Reshaping a minibinder for an archaeal KH domain-containing protein

The binder covers a surface built mostly from strands of its target, a KH domain-containing protein from Archaea. Leucine, valine and alanine side chains form a nonpolar patch there, bordered by small polar residues and positively charged lysines and arginines. An 84-residue minibinder lays its first two helices across this surface.

Target sequence: MAFFKDKTGVSPINCIGVNGSIIFVVESGSAKKAVGQNGEKVKAISSALKKDIKIVERGKTMEDTIEKFIYPIPFNSSKVVKGTLAILLKNPEDRKKLNGNGRKTLRQLRELVKMYHQNVRSVQLL

Starting binder sequence: SDETPEEIRERLRTIFEYIAEILREGKINRAIIANLLREARKLALMLEYVDQLEEVLRKAGSDEELKRAGMKILEAARAADAAQ

Predicted complex (target, then binder):
Amino acid sequence: MAFFKDKTGVSPINCIGVNGSIIFVVESGSAKKAVGQNGEKVKAISSALKKDIKIVERGKTMEDTIEKFIYPIPFNSSKVVKGTLAILLKNPEDRKKLNGNGRKTLRQLRELVKMYHQNVRSVQLL
Amino acid sequence: SDETPEEIRERLRTIFEYIAEILREGKINRAIIANLLREARKLALMLEYVDQLEEVLRKAGSDEELKRAGMKILEAARAADAAQ
């Protein structure tokens, strides 16, 4: 937390570790400052921590955060049902993009949406 | 594409649970239900063709019969998908 602020000038709301990466959650409008002009601040943090770094702006709602996190992939709707975050994609072919790399993006999203629904245990693309 | 029939059934179950939650709300968004039902229809159709192929596999007395009946079902499945 303090290291991130020292390097970026931004205080993160949360820090989420997910298998080889760290997600720093920042307030809406702060991501550009935290990343730096050519991503130099994020690159410096990534080098120092030896982790992949993602900066995510907190959305006002869960769907706002999902939209930003999976951008530019569109979706029709989402809901937490019995501990599963269900996402109905607009374009079925985008399932491959989100399921790629061992479902890394979906695991990150699962942990990220716990800010809104702490009981989420899985993510399913409809 | 690379889904198993069990994975398709799981998606269908989640769609119905999603619809059930919407129906319990005070204000119902019919567009979301319509989108969910459109996807559910595609999944149900895929499962129907899986069932037909499984029946042919059980009943075919020869490889020739399996090839003929199986290819007919696969052609129908492809045509139905294109119509969607």

All structures and binding effects here are computational predictions, with no experimental measurements behind them. Each design makes one or more substitutions in the parent, the best binder so far, and replaces it only if it does better.

The first design makes the substitution Lys59Arg in the binder's third helix. Predicted binding is unchanged. Neither side chain keeps a steady contact with the target, and both are positive, so the interface has little reason to respond. The starting binder remains the parent.

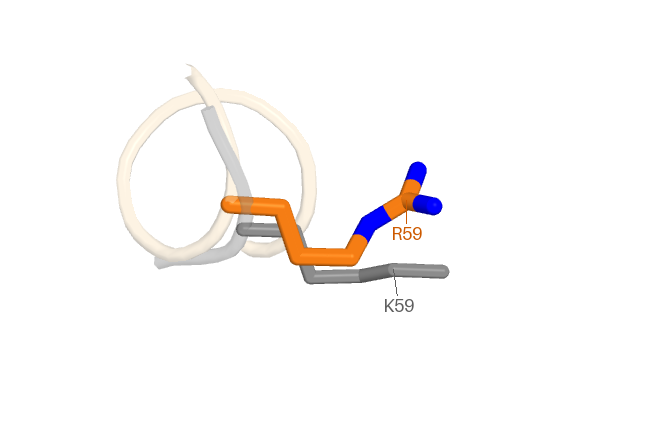
Lys59Arg, with no target residue near enough to draw; in the close-ups, the old side chain is gray, the new one orange and target residues blue. Dashes in these pictures mark polar contacts in a single prediction; a bond that most other predictions lack is treated as absent in the text.

With Tyr18Asn, in the first helix, the modelled interface deteriorates sharply. The parent's tyrosine lies against target Ser78, Lys79, Val81, Ala86 and Leu126, and hydrogen bonds to Ser77 and the backbone of Ser78. The variant cannot be placed reliably on the target. Small, polar asparagine probably leaves uncovered the surface that the ring fills, and the tyrosine stays.

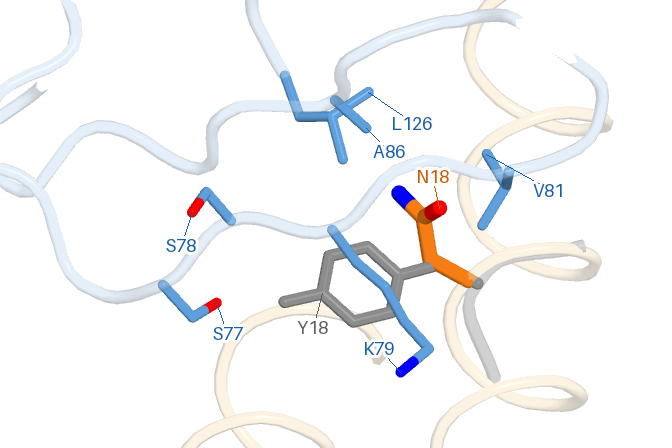
Tyr18Asn laid onto the parent's pose, with target Ser77, Ser78, Lys79, Val81, Ala86 and Leu126.

Arg11Glu reverses a charge in the same helix, and predicted binding is greatly reduced. Binder Arg11 sits near the like charge of target Arg95, which might seem to invite an acid. Yet it also rests against Arg95, Gln124 and Leu126, and with glutamate no dependable binding arrangement emerges. The arginine's long reach may be worth more than any repulsion costs, and it is retained.

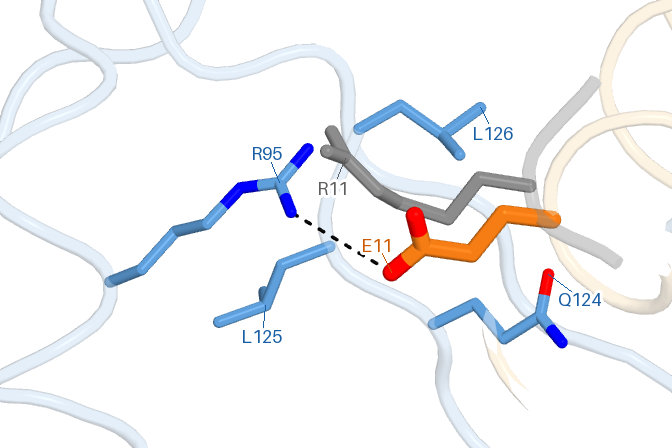
Arg11Glu, with target Arg95, Gln124, Leu125 and Leu126.

In the second helix, Ile32Thr leaves predicted binding about the same. The isoleucine leans on target Ser77, whereas the smaller threonine only grazes it. A nonpolar side chain against a polar serine seems to contribute little. The parent stands.

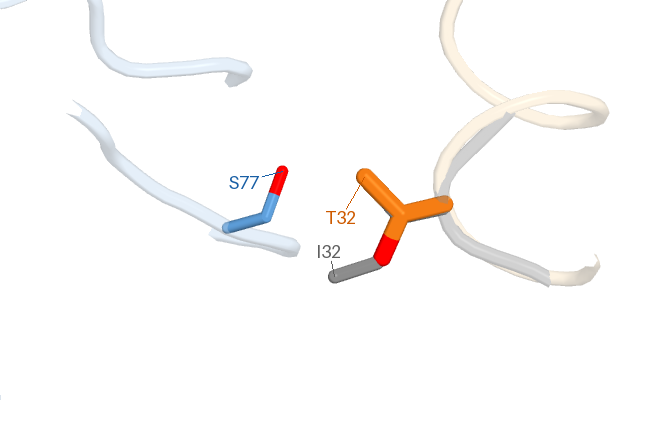
Ile32Thr beside target Ser77.

Combining Ile32Thr with Asn35Tyr also leaves the modelled interface no better or worse. Binder Thr32 now meets target Leu88, and Tyr35 lies on Leu88 and Pro92, where the asparagine only brushed Asn76 and Leu88. Binder Glu7 gains a salt bridge to target Arg103, and Leu36 shifts from target Leu88 to Leu126, while binder Glu21 leaves Val81. The gains and losses may cancel, and neither substitution is kept.

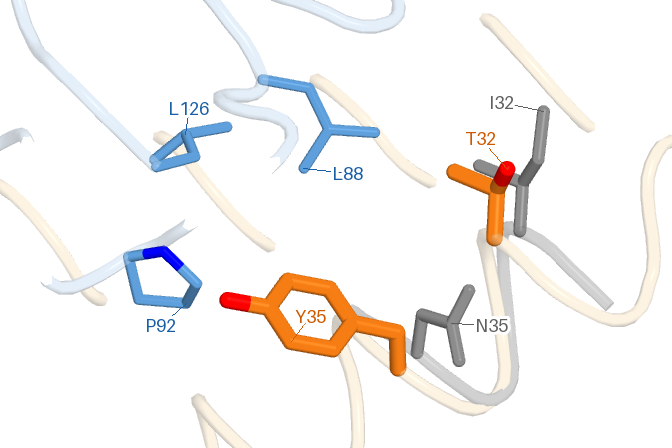
Ile32Thr and Asn35Tyr, with the old binder laid onto the new pose, near target Leu88, Pro92 and Leu126.

The next design carries Ile32Asp, and the modelled interface improves. Where isoleucine simply touched target Ser77, aspartate hydrogen bonds to it and also contacts Leu88. A carboxylate is a good partner for a serine hydroxyl, and its charge may suit this lysine- and arginine-rich surface in a way neutral threonine does not. Elsewhere, binder Glu7 pairs with target Arg103, Tyr18 bonds to the backbone of Ser77 and Leu36 reaches Leu126, although Glu21 loses Val81. This design becomes the parent.

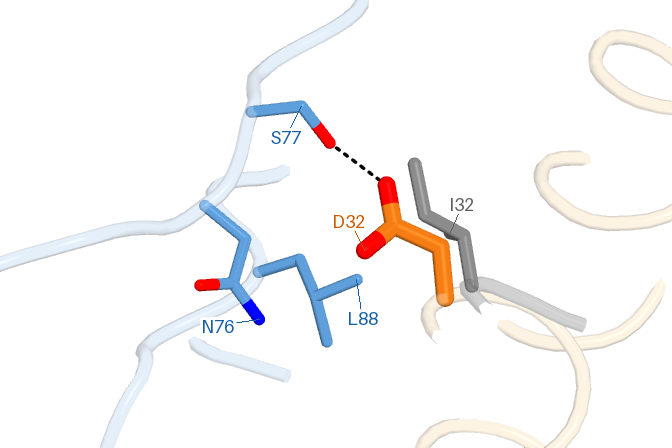
Ile32Asp, with the old binder laid onto the new pose, near target Asn76, Ser77 and Leu88.

Lys27Glu, in the loop after the first helix, has no appreciable effect on predicted binding. Neither residue engages the target steadily, so making the binder more negative at this spot does not appear to be enough. Lys27 stays in the parent.

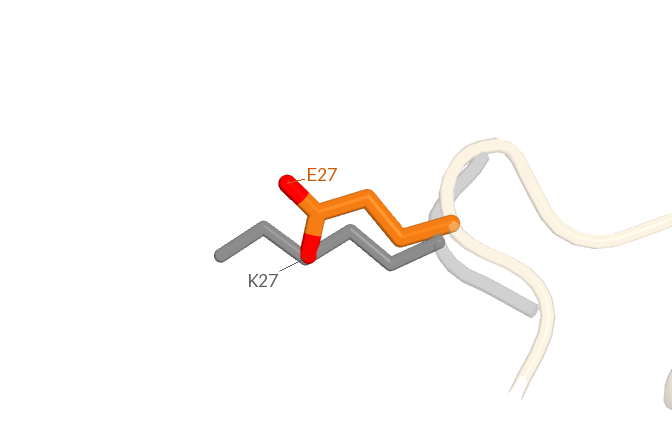
Lys27Glu, with no target residue close enough to show.

When Glu17Gln and Asp32Ser are made together, predicted binding falls steeply. In the parent, binder Glu17 lies along target Val81 and Lys82 and forms a salt bridge with the lysine, while Asp32 bonds to Ser77. The variant has no trustworthy placement on the target. Removing acids that face a positive surface is a plausible cause, but the loss cannot be assigned to either substitution alone. Both are discarded.

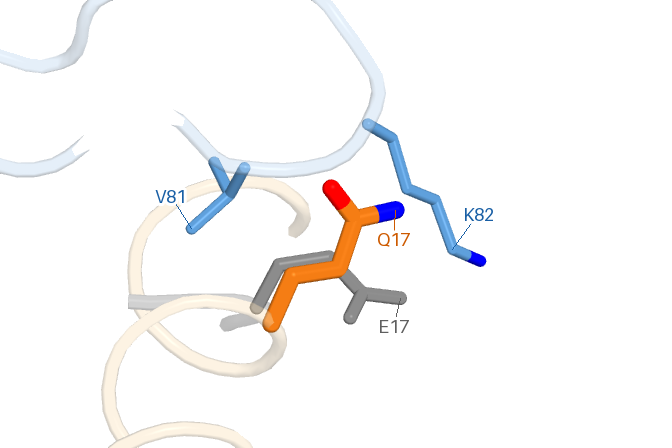
Glu17Gln, with target Val81 and Lys82.

Predicted binding holds level with Ser62Ala, a loop substitution. Neither side chain has a lasting contact with the target. Binder Arg11 slips off target Leu126 and Glu17 off Val81, at no evident cost, and the parent is retained.

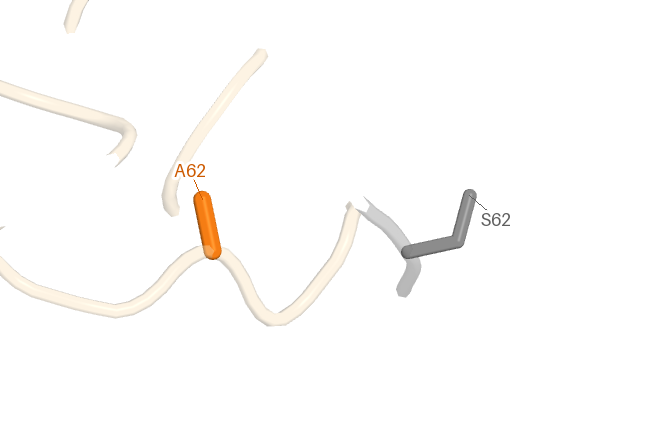
Ser62Ala, with the old binder laid onto the new pose and no target residue within drawing range.

Pairing Lys27Glu with Asn35Gln improves the modelled interface. Binder Glu27 still has no steady partner. At position 35, asparagine hardly reached target Asn76, but glutamine, one methylene longer, hydrogen bonds to Asn76 and the backbone of Leu89 while lying against Leu88. Binder Tyr18 also picks up Leu88. Since Lys27Glu alone made no difference in the same parent, the glutamine is the likely source of the gain, apparently offering both the reach and the bonding groups this site can use. Both substitutions pass into the new parent.

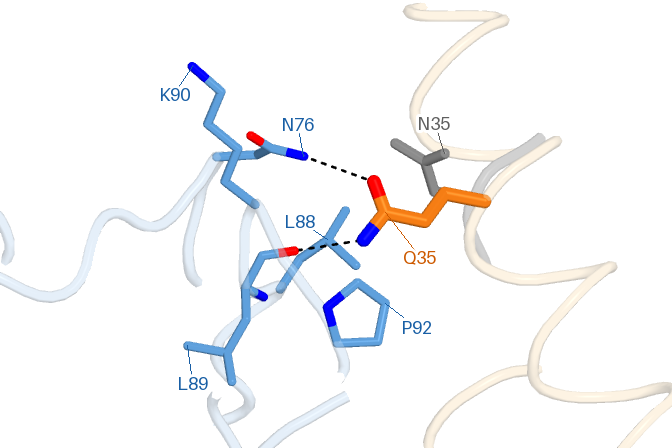
Asn35Gln, with target Asn76, Leu88, Leu89, Lys90 and Pro92.

Under Tyr18Leu, predicted binding is much reduced. Leucine touches target Lys79, Val81 and Ala86, but gives up the tyrosine's hydrogen bonds and its contacts with Ser78, Leu88 and Leu126. Farther along, target Arg95 trades binder Glu3 for Glu39 as its salt-bridge partner, and binder Glu10 loses a hydrogen bond to Gln124. Being nonpolar is evidently insufficient at position 18, where a broad ring seems to span the site better. The substitution is dropped.

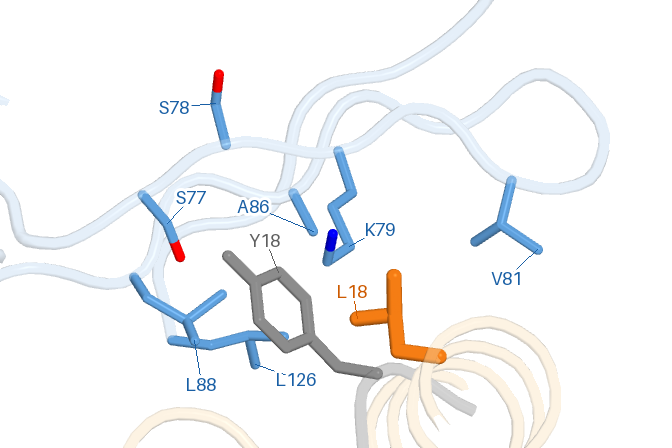
Tyr18Leu, with target Ser77, Ser78, Lys79, Val81, Ala86, Leu88 and Leu126.

A design with Glu21Ile and Ile22Thr shows essentially no change in predicted binding. Binder residue 21 rests on target Lys79 as either glutamate or isoleucine, plausibly because a lysine's hydrocarbon stem accepts both. Residue 22 only skims Lys79 before and after. The parent keeps its original pair.

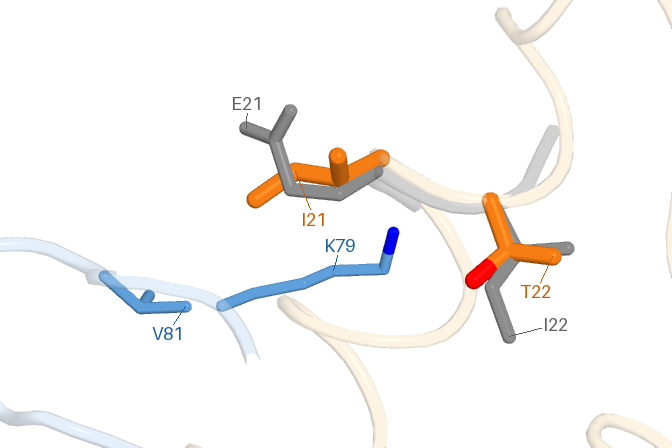
Glu21Ile and Ile22Thr, with target Lys79 and Val81.

Glu39Trp places a large ring in the second helix, and the modelled interface deteriorates markedly. Tryptophan settles against target Pro92, which glutamate scarcely met, while binder Tyr18 loses Leu88. Those contacts do not readily explain so large a drop, though the added bulk or the missing negative charge near target Arg95 may be responsible. Glu39 is kept.

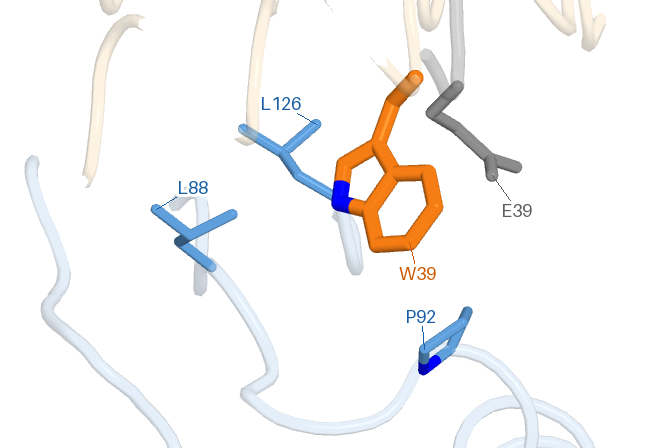
Glu39Trp, with target Leu88, Pro92 and Leu126.

Near the binder's N terminus, Glu3Trp lowers predicted binding substantially. The glutamate forms a salt bridge with target Arg95, whereas tryptophan makes only glancing contact. Binder Glu39 takes over the pairing, Glu10 lets go of target Gln124, and Arg11 leaves Arg95 and Leu126 and bonds to the backbone of Leu125. This suggests that Glu3 helps hold that end of the interface in position. The parent is unchanged.

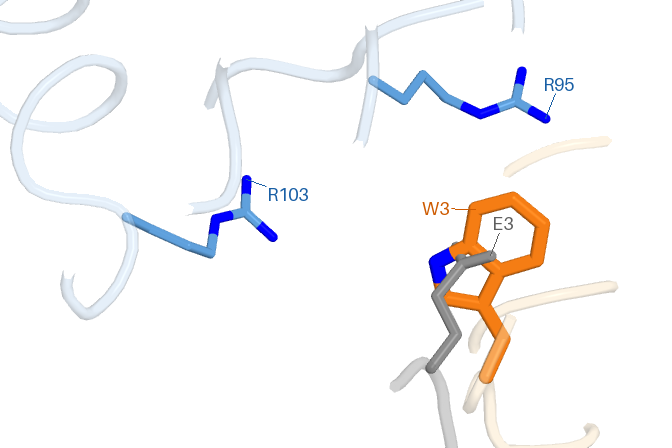
Glu3Trp, with target Arg95 and Arg103.

With Glu7Asp and Tyr18Trp together, the modelled interface deteriorates greatly. The shorter acid loses the salt bridge to target Arg103. Tryptophan covers much the same surface as tyrosine but lacks its hydrogen bonds. Binder Thr14 and Leu36 come off target Leu126, and Asp32 off Leu88, despite new contacts from Glu21 to Lys79 and Glu39 to Leu126. The larger ring may hold its neighbours away from the target, but its effect cannot be separated from that of Asp7. Neither is carried forward.

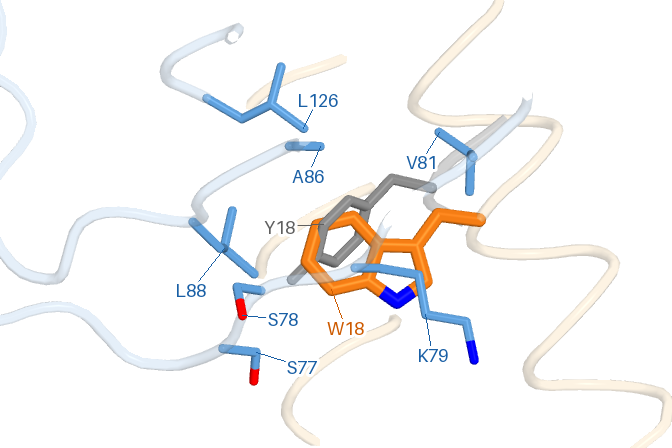
Tyr18Trp, with target Ser77, Ser78, Lys79, Val81, Ala86, Leu88 and Leu126.

Arg11Gln removes a positive charge, and predicted binding is strongly reduced. Glutamine touches target Gln124 in place of the arginine's contacts with Arg95 and Leu126. Binder Thr14 also loses Leu126, Glu10 loses Gln124, and target Arg95 again switches from Glu3 to Glu39. Since both a neutral and an acidic replacement fare badly, arginine probably supplies a length or shape that outweighs the nearby like charge. It remains in the parent.

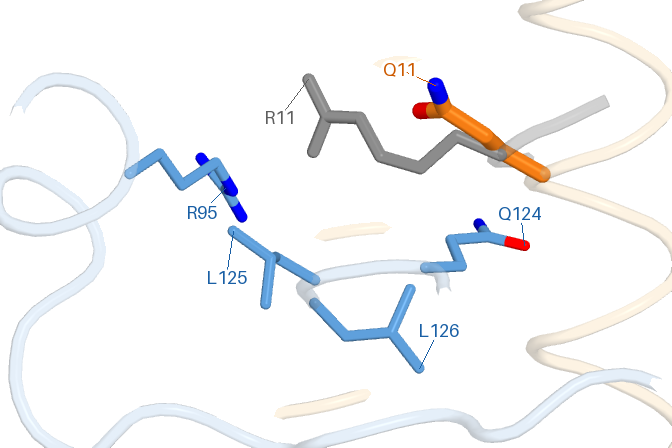
Arg11Gln, with target Arg95, Gln124, Leu125 and Leu126.

Ala44Gly alters the loop after the second helix, and predicted binding is improved. Neither residue makes steady contact with the target. Binder Glu39 now rests on target Pro92, but Glu10 loses its bond to Gln124, Arg11 no longer lies against Arg95, and binder Arg78 approaches the like charge of target Lys82. These shifts do not account for the gain. Glycine allows backbone angles that alanine disfavors, so it might let the helices settle more comfortably. This design becomes the parent.

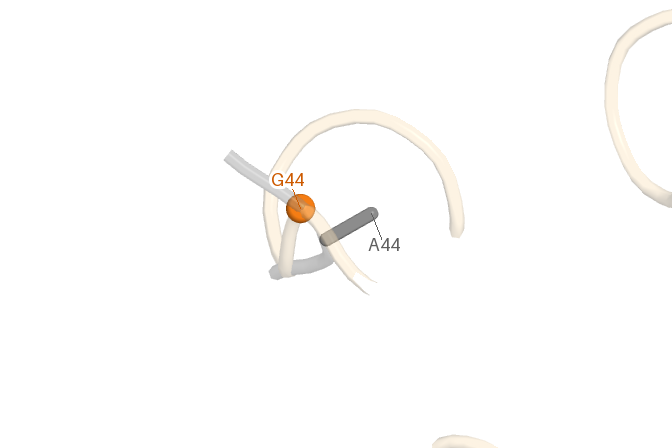
Ala44Gly, with no target residue near enough to appear.

Tyr18Phe removes just the hydroxyl, and predicted binding is about unchanged. The hydrogen bonds to target Ser77 and Ser78 disappear, as does the salt bridge from binder Glu7 to Arg103, yet the ring still covers Ser77, Ser78, Lys79, Ala86, Leu88 and Leu126. Set beside the asparagine and leucine designs, this points to the aromatic ring as the main contribution of position 18. The parent keeps tyrosine.

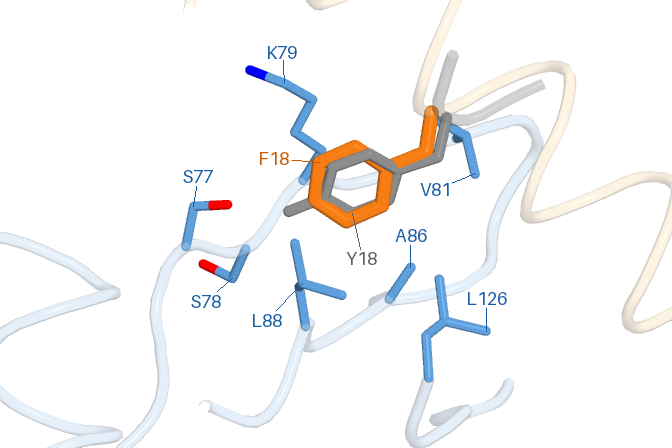
Tyr18Phe, with target Ser77, Ser78, Lys79, Val81, Ala86, Leu88 and Leu126.

The best design overall carries Lys27Glu, Ile32Asp, Asn35Gln and Ala44Gly. Its predicted binding is greatly improved over the start, and its interface is modelled with confidence.

Final binder sequence: SDETPEEIRERLRTIFEYIAEILREGEINRADIAQLLREARKLGLMLEYVDQLEEVLRKAGSDEELKRAGMKILEAARAADAAQ

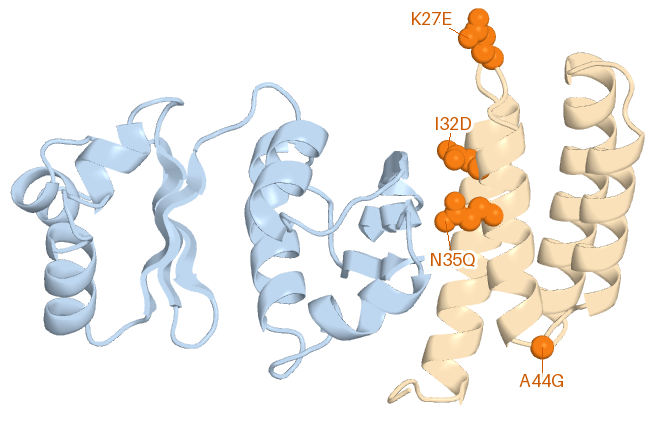
The whole final complex, with the target pale blue, the binder pale orange and side chains that differ from the start as orange spheres.

Against this target, the predictions favor a tyrosine or phenylalanine ring at binder position 18, lying across target Ser78, Lys79, Ala86 and Leu126. Binder Thr14, Ile15 and Leu36 gather around Leu126 in support, though they were never varied. Position 11 is best left as arginine, despite its closeness to target Arg95.

Around this core, the predictions favor polar side chains of the right length. Glutamine at binder position 35 reaches target Asn76 and the backbone of Leu89. Aspartate is preferred at 32, although its hydrogen bond to Ser77 is not evident in the final model, where it contacts Leu88. Binder Glu3, Glu7, Glu17 and Glu25 pair with target Arg95, Arg103, Lys82 and Lys79, respectively. Of these, only Glu3 was tested alone, and the Glu7 bridge can come and go with little predicted effect. Glycine is favored at 44 for reasons that remain unclear.

The substitutions to avoid, on these predictions, are smaller nonaromatic residues at 18, glutamate or glutamine at 11, and tryptophan in place of the acids at 3 or 39. The pairs Glu17Gln with Asp32Ser and Glu7Asp with Tyr18Trp are also disfavored, while the changes tried at 21, 22, 59 and 62 offer no predicted gain.